A nanobody against a Verrucomicrobiota acyl-CoA thioesterase

The site on this acyl-CoA thioesterase from Verrucomicrobiota mixes acidic side chains and exposed backbone with a patch of hydrophobic strand residues. A binder has to cover that patch while replacing the water it strips from the polar groups nearby. All the structures here are computed, and each change in binding is a prediction rather than a measurement.

The target sequence is: MSDERIFQQTITVDKSHIDVNGHVNNVVYVQWMQDVAYAHSSSVGYDNKRLSELGSTWVIRSHFVKYHRPALLGDELIAYTWPGSIKKASALRKYKFVRVKDGATVASGESDWVYIDRNTGRPKAIEDEILSVFAELPADEEP

The starting nanobody, numbered sequentially along the chain, is: DVQLQASGGGSVQAGGSLRLSCVASQNINIMFRMGWYRQVPGSQRERVALIGNGKIKYAGSVEGRFTISRDNAKNSIYLQMNNLKPEDSAVYYCRARFAKIYWGQGTQVTVSS

The predicted pose of the binder on its target:
Amino acid sequence: MSDERIFQQTITVDKSHIDVNGHVNNVVYVQWMQDVAYAHSSSVGYDNKRLSELGSTWVIRSHFVKYHRPALLGDELIAYTWPGSIKKASALRKYKFVRVKDGATVASGESDWVYIDRNTGRPKAIEDEILSVFAELPADEEP
Amino acid sequence: DVQLQASGGGSVQAGGSLRLSCVASQNINIMFRMGWYRQVPGSQRERVALIGNGKIKYAGSVEGRFTISRDNAKNSIYLQMNNLKPEDSAVYYCRARFAKIYWGQGTQVTVSS
Repeated sequence: MSDERIFQQTITVDKSHIDVNGHVNNVVYVQWMQDVAYAHSSSVGYDNKRLSELGSTWVIRSHFVKYHRPALLGDELIAYTWPGSIKKASALRKYKFVRVKDGATVASGESDWVYIDRNTGRPKAIEDEILSVFAELPADEEP
Repeated sequence: DVQLQASGGGSVQAGGSLRLSCVASQNINIMFRMGWYRQVPGSQRERVALIGNGKIKYAGSVEGRFTISRDNAKNSIYLQMNNLKPEDSAVYYCRARFAKIYWGQGTQVTVSS
């Protein structure tokens, strides 16, 4: 079912995440987006080792992050990630960070990933086996 | 962890109505998706109705006859089933998603002709 394409992890906000204003630093969300994207890919069999065997790697071309509400020390967040639109050699990935205690969205985002031939450094077609596990999640089924 | 308790099943004649309830052990307002699935022996569970993020979606076979609703104060979702048909006979399961996917135990619906 389409819900299986939604990957999620729990994050506990600690002191290393907090800026001088007492809120999660905006840059930390970018790190969390990358972390959860790699965790998702690894969970379905496409970790760095497998990608290297295919002669491939992913690189990020762009990030977009929207900050809806601050998160505070000790907050529990759910980081959701799921596949968006897919092109021949690139894929959009979507993200949402939700505070556990009240279900409020604290941040959301997108990243544009390019599938790269490791030897040439040029974009290459995404392997069919990868397309089969990262099919676009319909918008009406998003978190 | 979230526990889901489904109830309200039973036997009815074709054309009749039933209302299913699913009570959660935790506050459901944090669930981004809740819904009802059904299963007949020997088949996979099929999606019947979903509610979440301000959206409701029904299987084509039940649209116009079934209504899903949500009551956060009672930590419950409901499935009002009208104009029941024999092919609606199944075990009905509620499902919720938040930190993980949670299933109820199911409630039997039997519609006789």

The nanobody's CDR3 lies against the target's D3, I6, Q8, I78 and V100. CDR2 faces the target's D140 to E142, and CDR1 reaches both that stretch and Y80, D102 and G103. Each mutant is built on the running best, initially this starting design, and swap positions always refer to the nanobody.

The first mutant swaps R to K at position 95 and R to Q at position 97. Of the two designs, the running best is predicted to be by far the better binder. In CDR3, R95 forms a salt bridge with the target's D3, while R97 packs on the target's I6 and hydrogen bonds to Q8 and the backbone of D3 and I6. Glutamine lacks arginine's reach and charge, but the mutant has no reliable pose, and the pair does not separate the two effects.

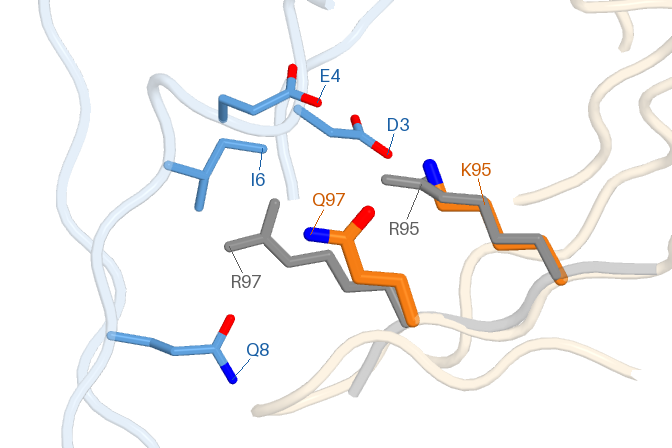
R to K at 95 and R to Q at 97, overlaid on the earlier pose, with old side chains gray, new ones orange and the target's D3, E4, I6 and Q8 blue. Dashes in these pictures mark polar contacts in a single prediction; a bond that most other predictions lack is treated as absent in the text.

With R to K at position 95 alone, predicted affinity declines steeply. Lysine keeps the charge that pairs with the target's D3, yet no convincing complex emerges. The salt bridge probably depends on the length and flat, multidentate shape of arginine.

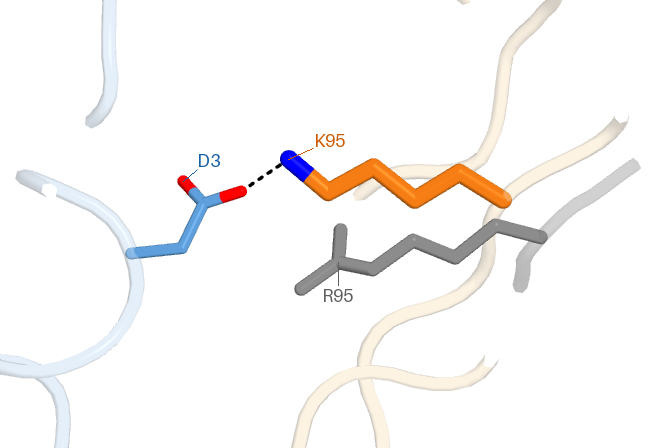
R to K at 95, beside the target's D3.

Swapping N to I at position 53 yields a binder expected to grip much less firmly. This CDR2 asparagine hydrogen bonds to the backbone of the target's E142. An isoleucine side chain cannot do that, which may be why the mutant's placement is uncertain.

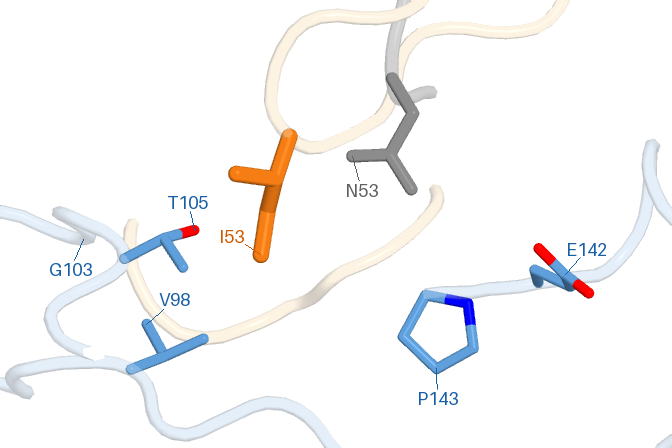
N to I at 53, near the target's V98, G103, E142 and P143.

Together, I to L at position 30, N to D at position 53 and R to A at position 95 make the nanobody bind far worse in the prediction. No dependable pose shows how leucine would replace I30 of CDR1 against the target's D102 and G103. Alanine cannot bridge to the target's D3, and aspartate brings negative charge toward the acidic stretch around E142. Either could account for the loss.

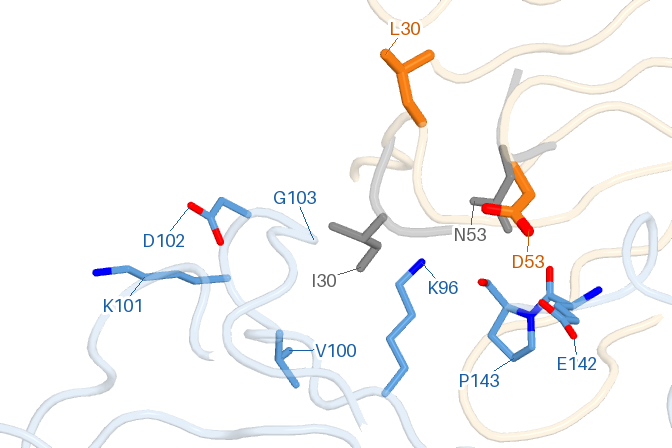
N to D at 53 and I to L at 30, overlaid on the earlier pose near the target's D102, G103 and E142.

The mutant with F to I at position 98 is computed to bind much more weakly than the running best. F98 of CDR3 rests on the target's I78 and V100, and its backbone hydrogen bonds to Q8. Isoleucine is also hydrophobic, but gives no settled complex. Its smaller, beta-branched shape may fit the patch poorly.

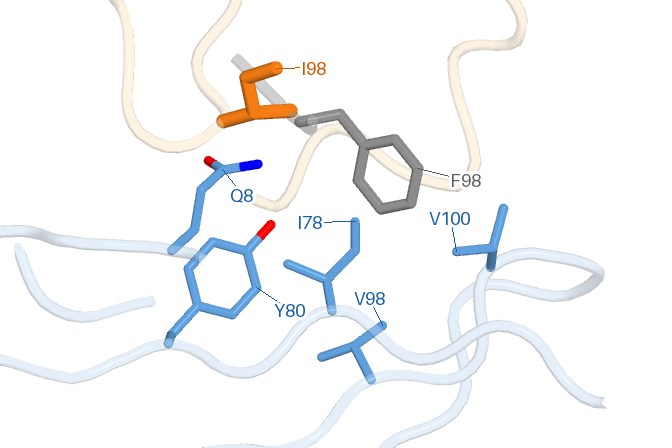
F to I at 98, among the target's Q8, I78, Y80 and V100.

Next come R to A at position 33, N to W at position 53 and K to F at position 55. The running best is the better predicted binder by a wide margin. R33 of CDR1 hydrogen bonds to the target's backbone at E141 and E142, N53 does so at E142, and K55 of CDR2 lies against the target's D140. The mutant cannot be placed reliably, plausibly because it presents largely hydrophobic groups to a polar, acidic surface.

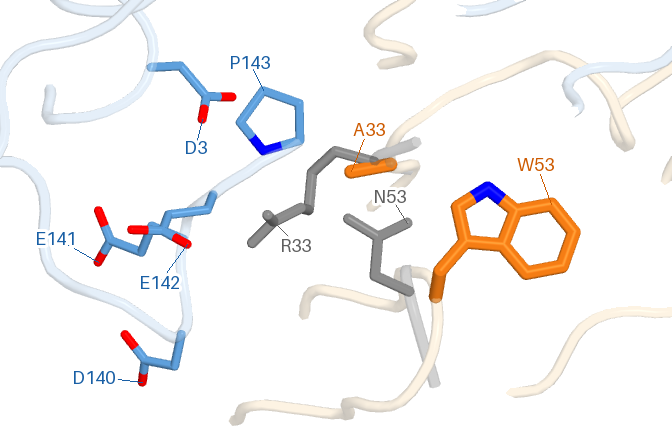
N to W at 53 and R to A at 33, overlaid on the earlier pose by the target's D140 to P143.

With R to N at position 33, K to E at position 57 and F to W at position 98, modelled affinity falls sharply. K57 of CDR2 forms a salt bridge with the target's E141, which glutamate should repel. Asparagine may fall short of the backbone that R33 reaches, and tryptophan may crowd the target's I78 and V100. With the pose in doubt, no single swap can be blamed.

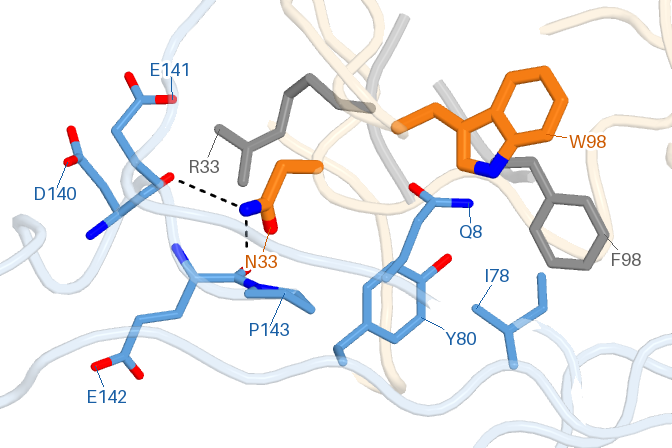
F to W at 98 and R to N at 33, with the target's I78, Y80, E141 and E142.

Swapping K to R at position 100 gives a nanobody predicted to hold the target less firmly. This CDR3 lysine only grazes the target's Q8, and arginine preserves its charge. The contacts do not explain the decline or the mutant's uncertain pose.

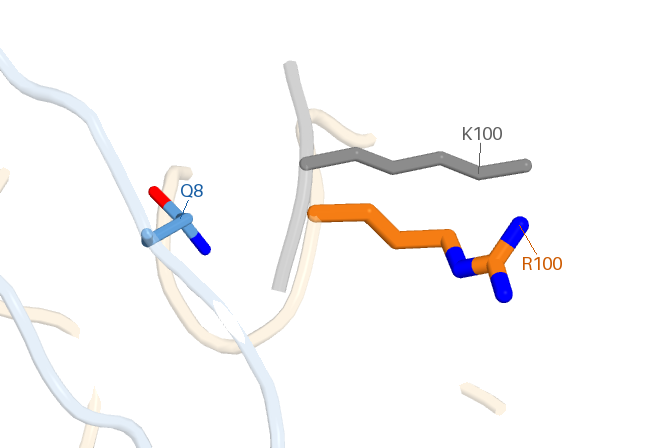
K to R at 100, next to the target's Q8.

Changing K to L at position 55 makes the computed binding worse. Lysine lies against the target's D140, whereas the leucine mutant finds no clear binding mode. Even without a salt bridge, a positive charge is probably a better neighbour for aspartate than a hydrocarbon is.

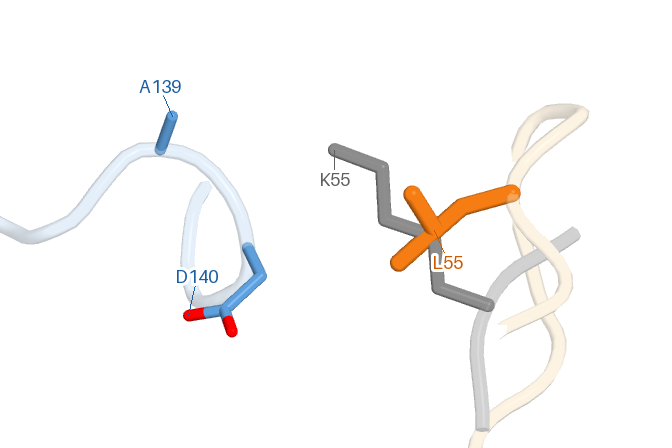
K to L at 55, beside the target's A139 and D140.

The mutant combining N to D at position 53, R to K at position 97 and A to P at position 99 is expected to bind far more weakly than the running best. Its pose is unresolved, and each swap has a possible cost. Aspartate adds negative charge near the target's E142, and lysine cannot easily reproduce R97's hydrogen bonds to the target's D3, I6 and Q8. Proline removes the amide hydrogen from A99 of CDR3, whose backbone bonds to the target's Q8.

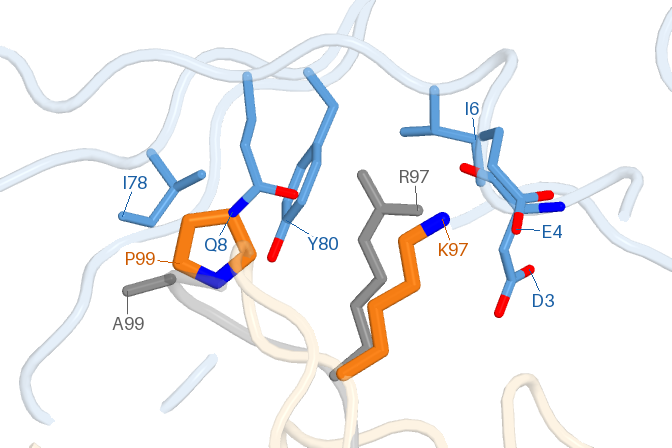
R to K at 97 and A to P at 99, overlaid on the earlier pose by the target's D3, I6, Q8 and I78.

Between the running best and a mutant with N to G at position 53, the prediction strongly favors the running best. Glycine has no side chain to bond to the target's E142 backbone, and the complex becomes ill defined. Since both glycine and isoleucine lose ground, the missing amide is a likelier common cause than crowding.

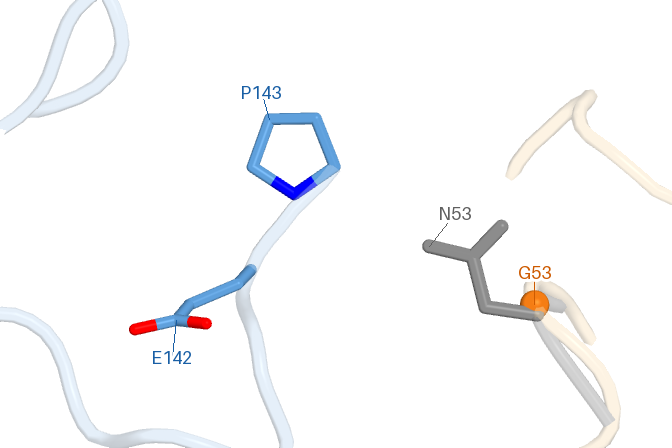
N to G at 53, overlaid on the earlier pose near the target's E142 and P143.

With G to N at position 52, F to L at position 98 and K to N at position 100, predicted affinity improves, and this mutant becomes the running best. G52 in CDR2 has no stable contact, but N52 packs on the target's E141 and hydrogen bonds to the backbone of D140 and E142. L98 keeps the target's I78 and Q8, adds a backbone bond to Y80 and loses V100. N100 still only brushes the target's Q8, and the nanobody's F32 lets go of the target's I6. N52 looks the likeliest source of the gain, though it is not tested alone.

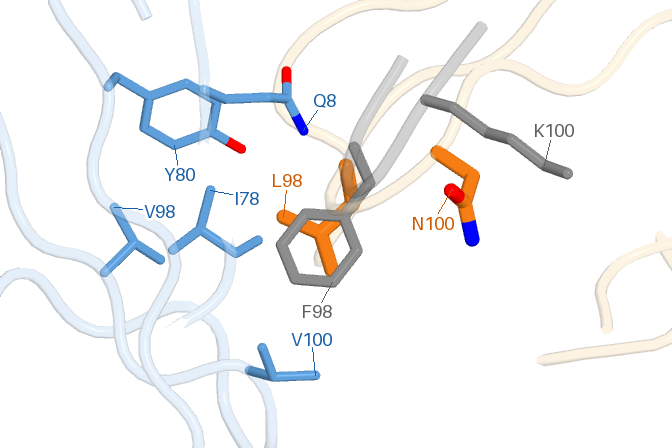
F to L at 98 and K to N at 100, with the target's Q8, I78, Y80 and V100.

Swapping K to R at position 55, K to N at position 57 and A to F at position 99 yields a much looser predicted grip, with no trustworthy pose. Arginine keeps K55's charge beside the target's D140, but asparagine forfeits the salt bridges K57 now makes with D140 and E141. A99 sits against the target's I78, where a ring might disturb its backbone bond to Q8.

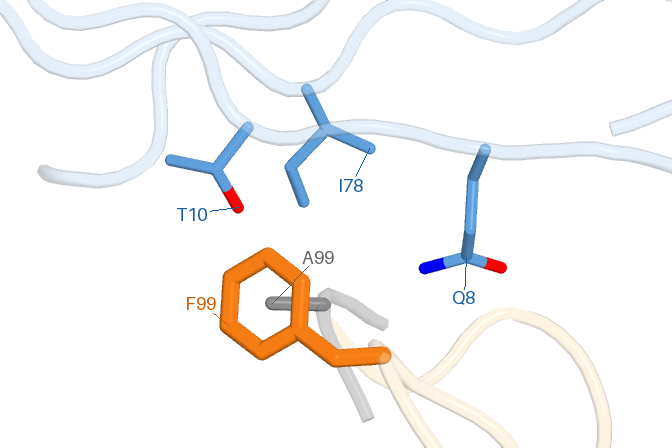
A to F at 99, near the target's Q8, T10 and I78.

Making F to L at position 32, K to R at position 57 and A to P at position 99 leaves the nanobody binding far worse in the model, and its position unclear. Leucine offers less surface than F32 of CDR1 to the target's Y80 and P143, while arginine reshapes the charge facing D140 and E141. Proline again threatens the backbone bond to the target's Q8, but these effects cannot be untangled.

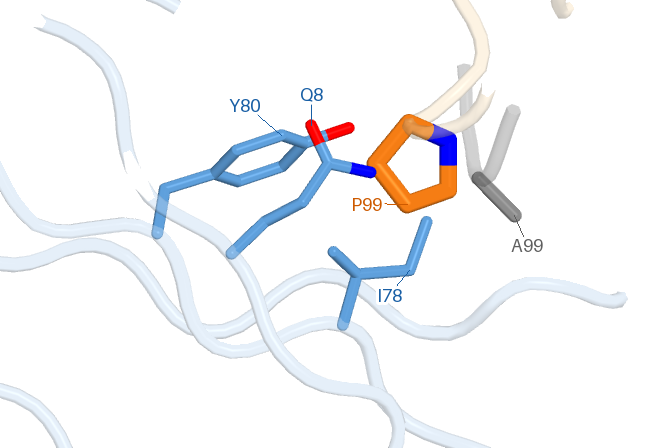
A to P at 99, overlaid on the earlier pose by the target's Q8, I78 and Y80.

Against the running best, the mutant with L to Q at position 98 is predicted to bind much more weakly. Glutamine could in principle keep the backbone bonds to the target's Q8 and Y80, yet no firm pose results. Its polar amide presumably makes a poor substitute for leucine against the target's I78.

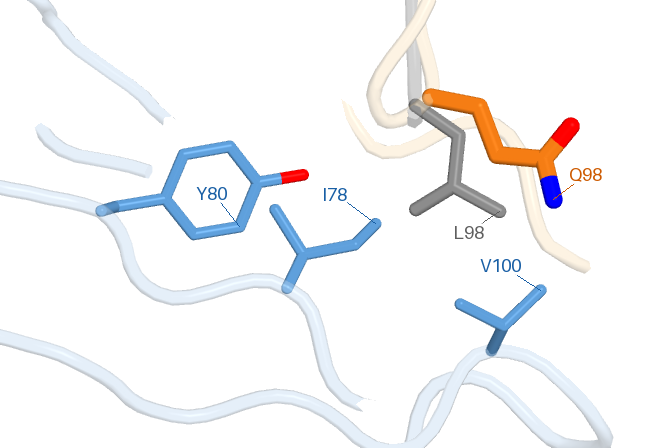
L to Q at 98, overlaid on the earlier pose among the target's I78, Y80 and V100.

With L to F at position 98, the mutant is the better predicted binder of the two and becomes the running best. The restored ring keeps leucine's backbone bonds and extends the packing from the target's I78 to V98, V100 and G103, apparently covering the patch more fully. This suggests that the earlier gain comes from N52, N100 or both, in spite of the leucine.

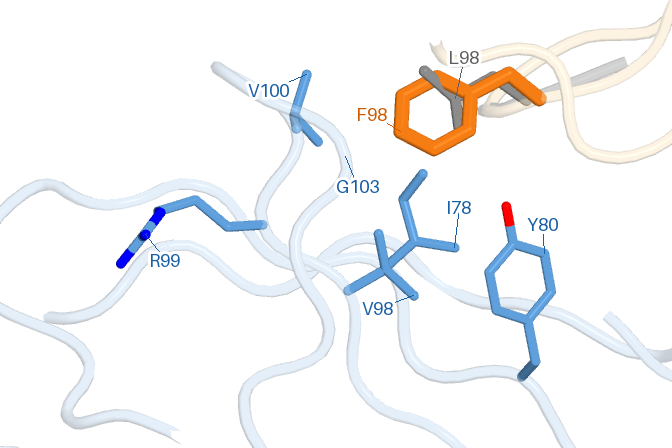
L to F at 98, with the target's I78, Y80, V98, V100 and G103.

For I to L at position 30 together with L to R at position 50, computed affinity rises, and both swaps are carried forward. I30 only skims the target's V100, D102 and G103, while L30 packs on D102. In CDR2, L50 rests against the target's E141, whereas R50 forms salt bridges with D140 and E141 and bonds to the D140 backbone. The nanobody's R33 also gains a salt bridge to E141, though K57 stops packing on D140. Better charge pairing is an attractive explanation, but neither swap is isolated.

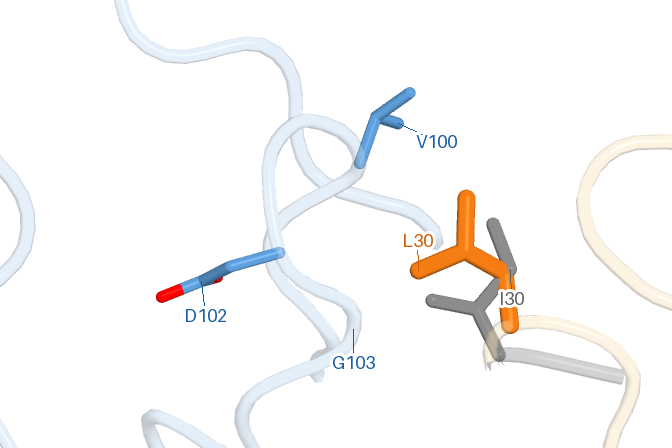
I to L at 30, beside the target's V100, D102 and G103.

Swapping R to W at position 33 yields a binder expected to grip far less firmly. R33 now bridges the target's D3 and E141 and hydrogen bonds to the E141 backbone. Tryptophan, like the alanine and asparagine tried in combinations, has no charge to offer these acids, which may explain why the mutant has no credible pose.

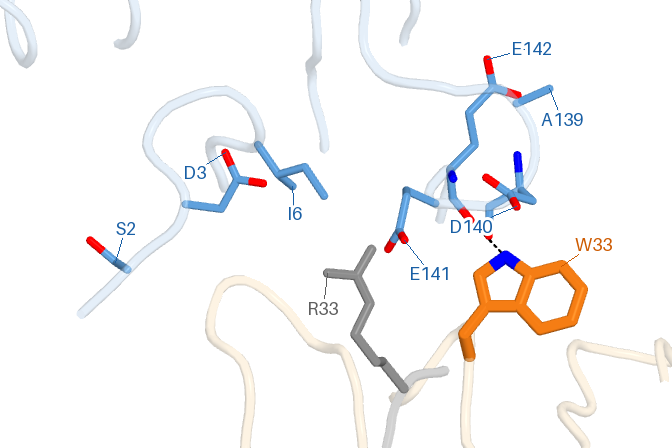
R to W at 33, among the target's D3, D140, E141 and E142.

The best design overall carries I to L at position 30, L to R at position 50, G to N at position 52 and K to N at position 100. It has a confidently modelled interface and is predicted to bind far better than the start.

Its sequence is: DVQLQASGGGSVQAGGSLRLSCVASQNINLMFRMGWYRQVPGSQRERVARINNGKIKYAGSVEGRFTISRDNAKNSIYLQMNNLKPEDSAVYYCRARFANIYWGQGTQVTVSS

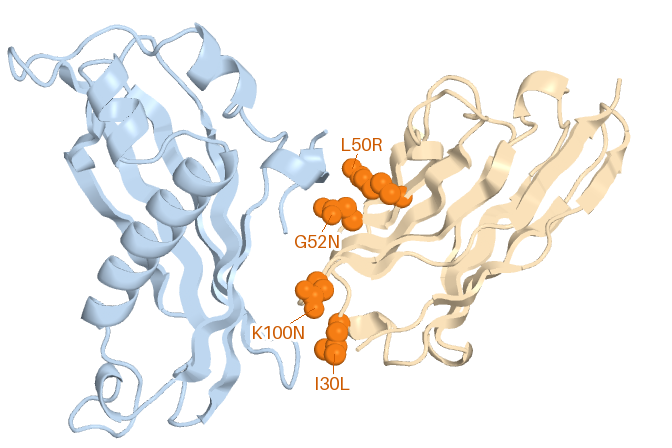
The whole final complex, with the target pale blue, the nanobody pale orange and side chains that differ from the start as orange spheres.

The predictions favor a binder that meets this target's acids with positive charge. The nanobody's R33, R95 and R97 gather around the target's D3, while R33, R47, R50 and K57 pair with E141, and R50 and K57 also reach D140. Asparagines at nanobody positions 52 and 53 suit the exposed backbone from D140 to P143. On the target's hydrophobic patch, phenylalanine is the best residue tried at nanobody position 98, with F32 alongside on Y80 and P143 and a small A99 keeping its backbone bond to Q8.

The predictions disfavor hydrophobic swaps at nanobody positions 33, 53 and 55, glycine at 53, and isoleucine or glutamine at 98. Even exchanging arginine and lysine is costly at 95 and 100. Acids at 53 or 57 and proline at 99 also look best avoided, though they appear only alongside other swaps.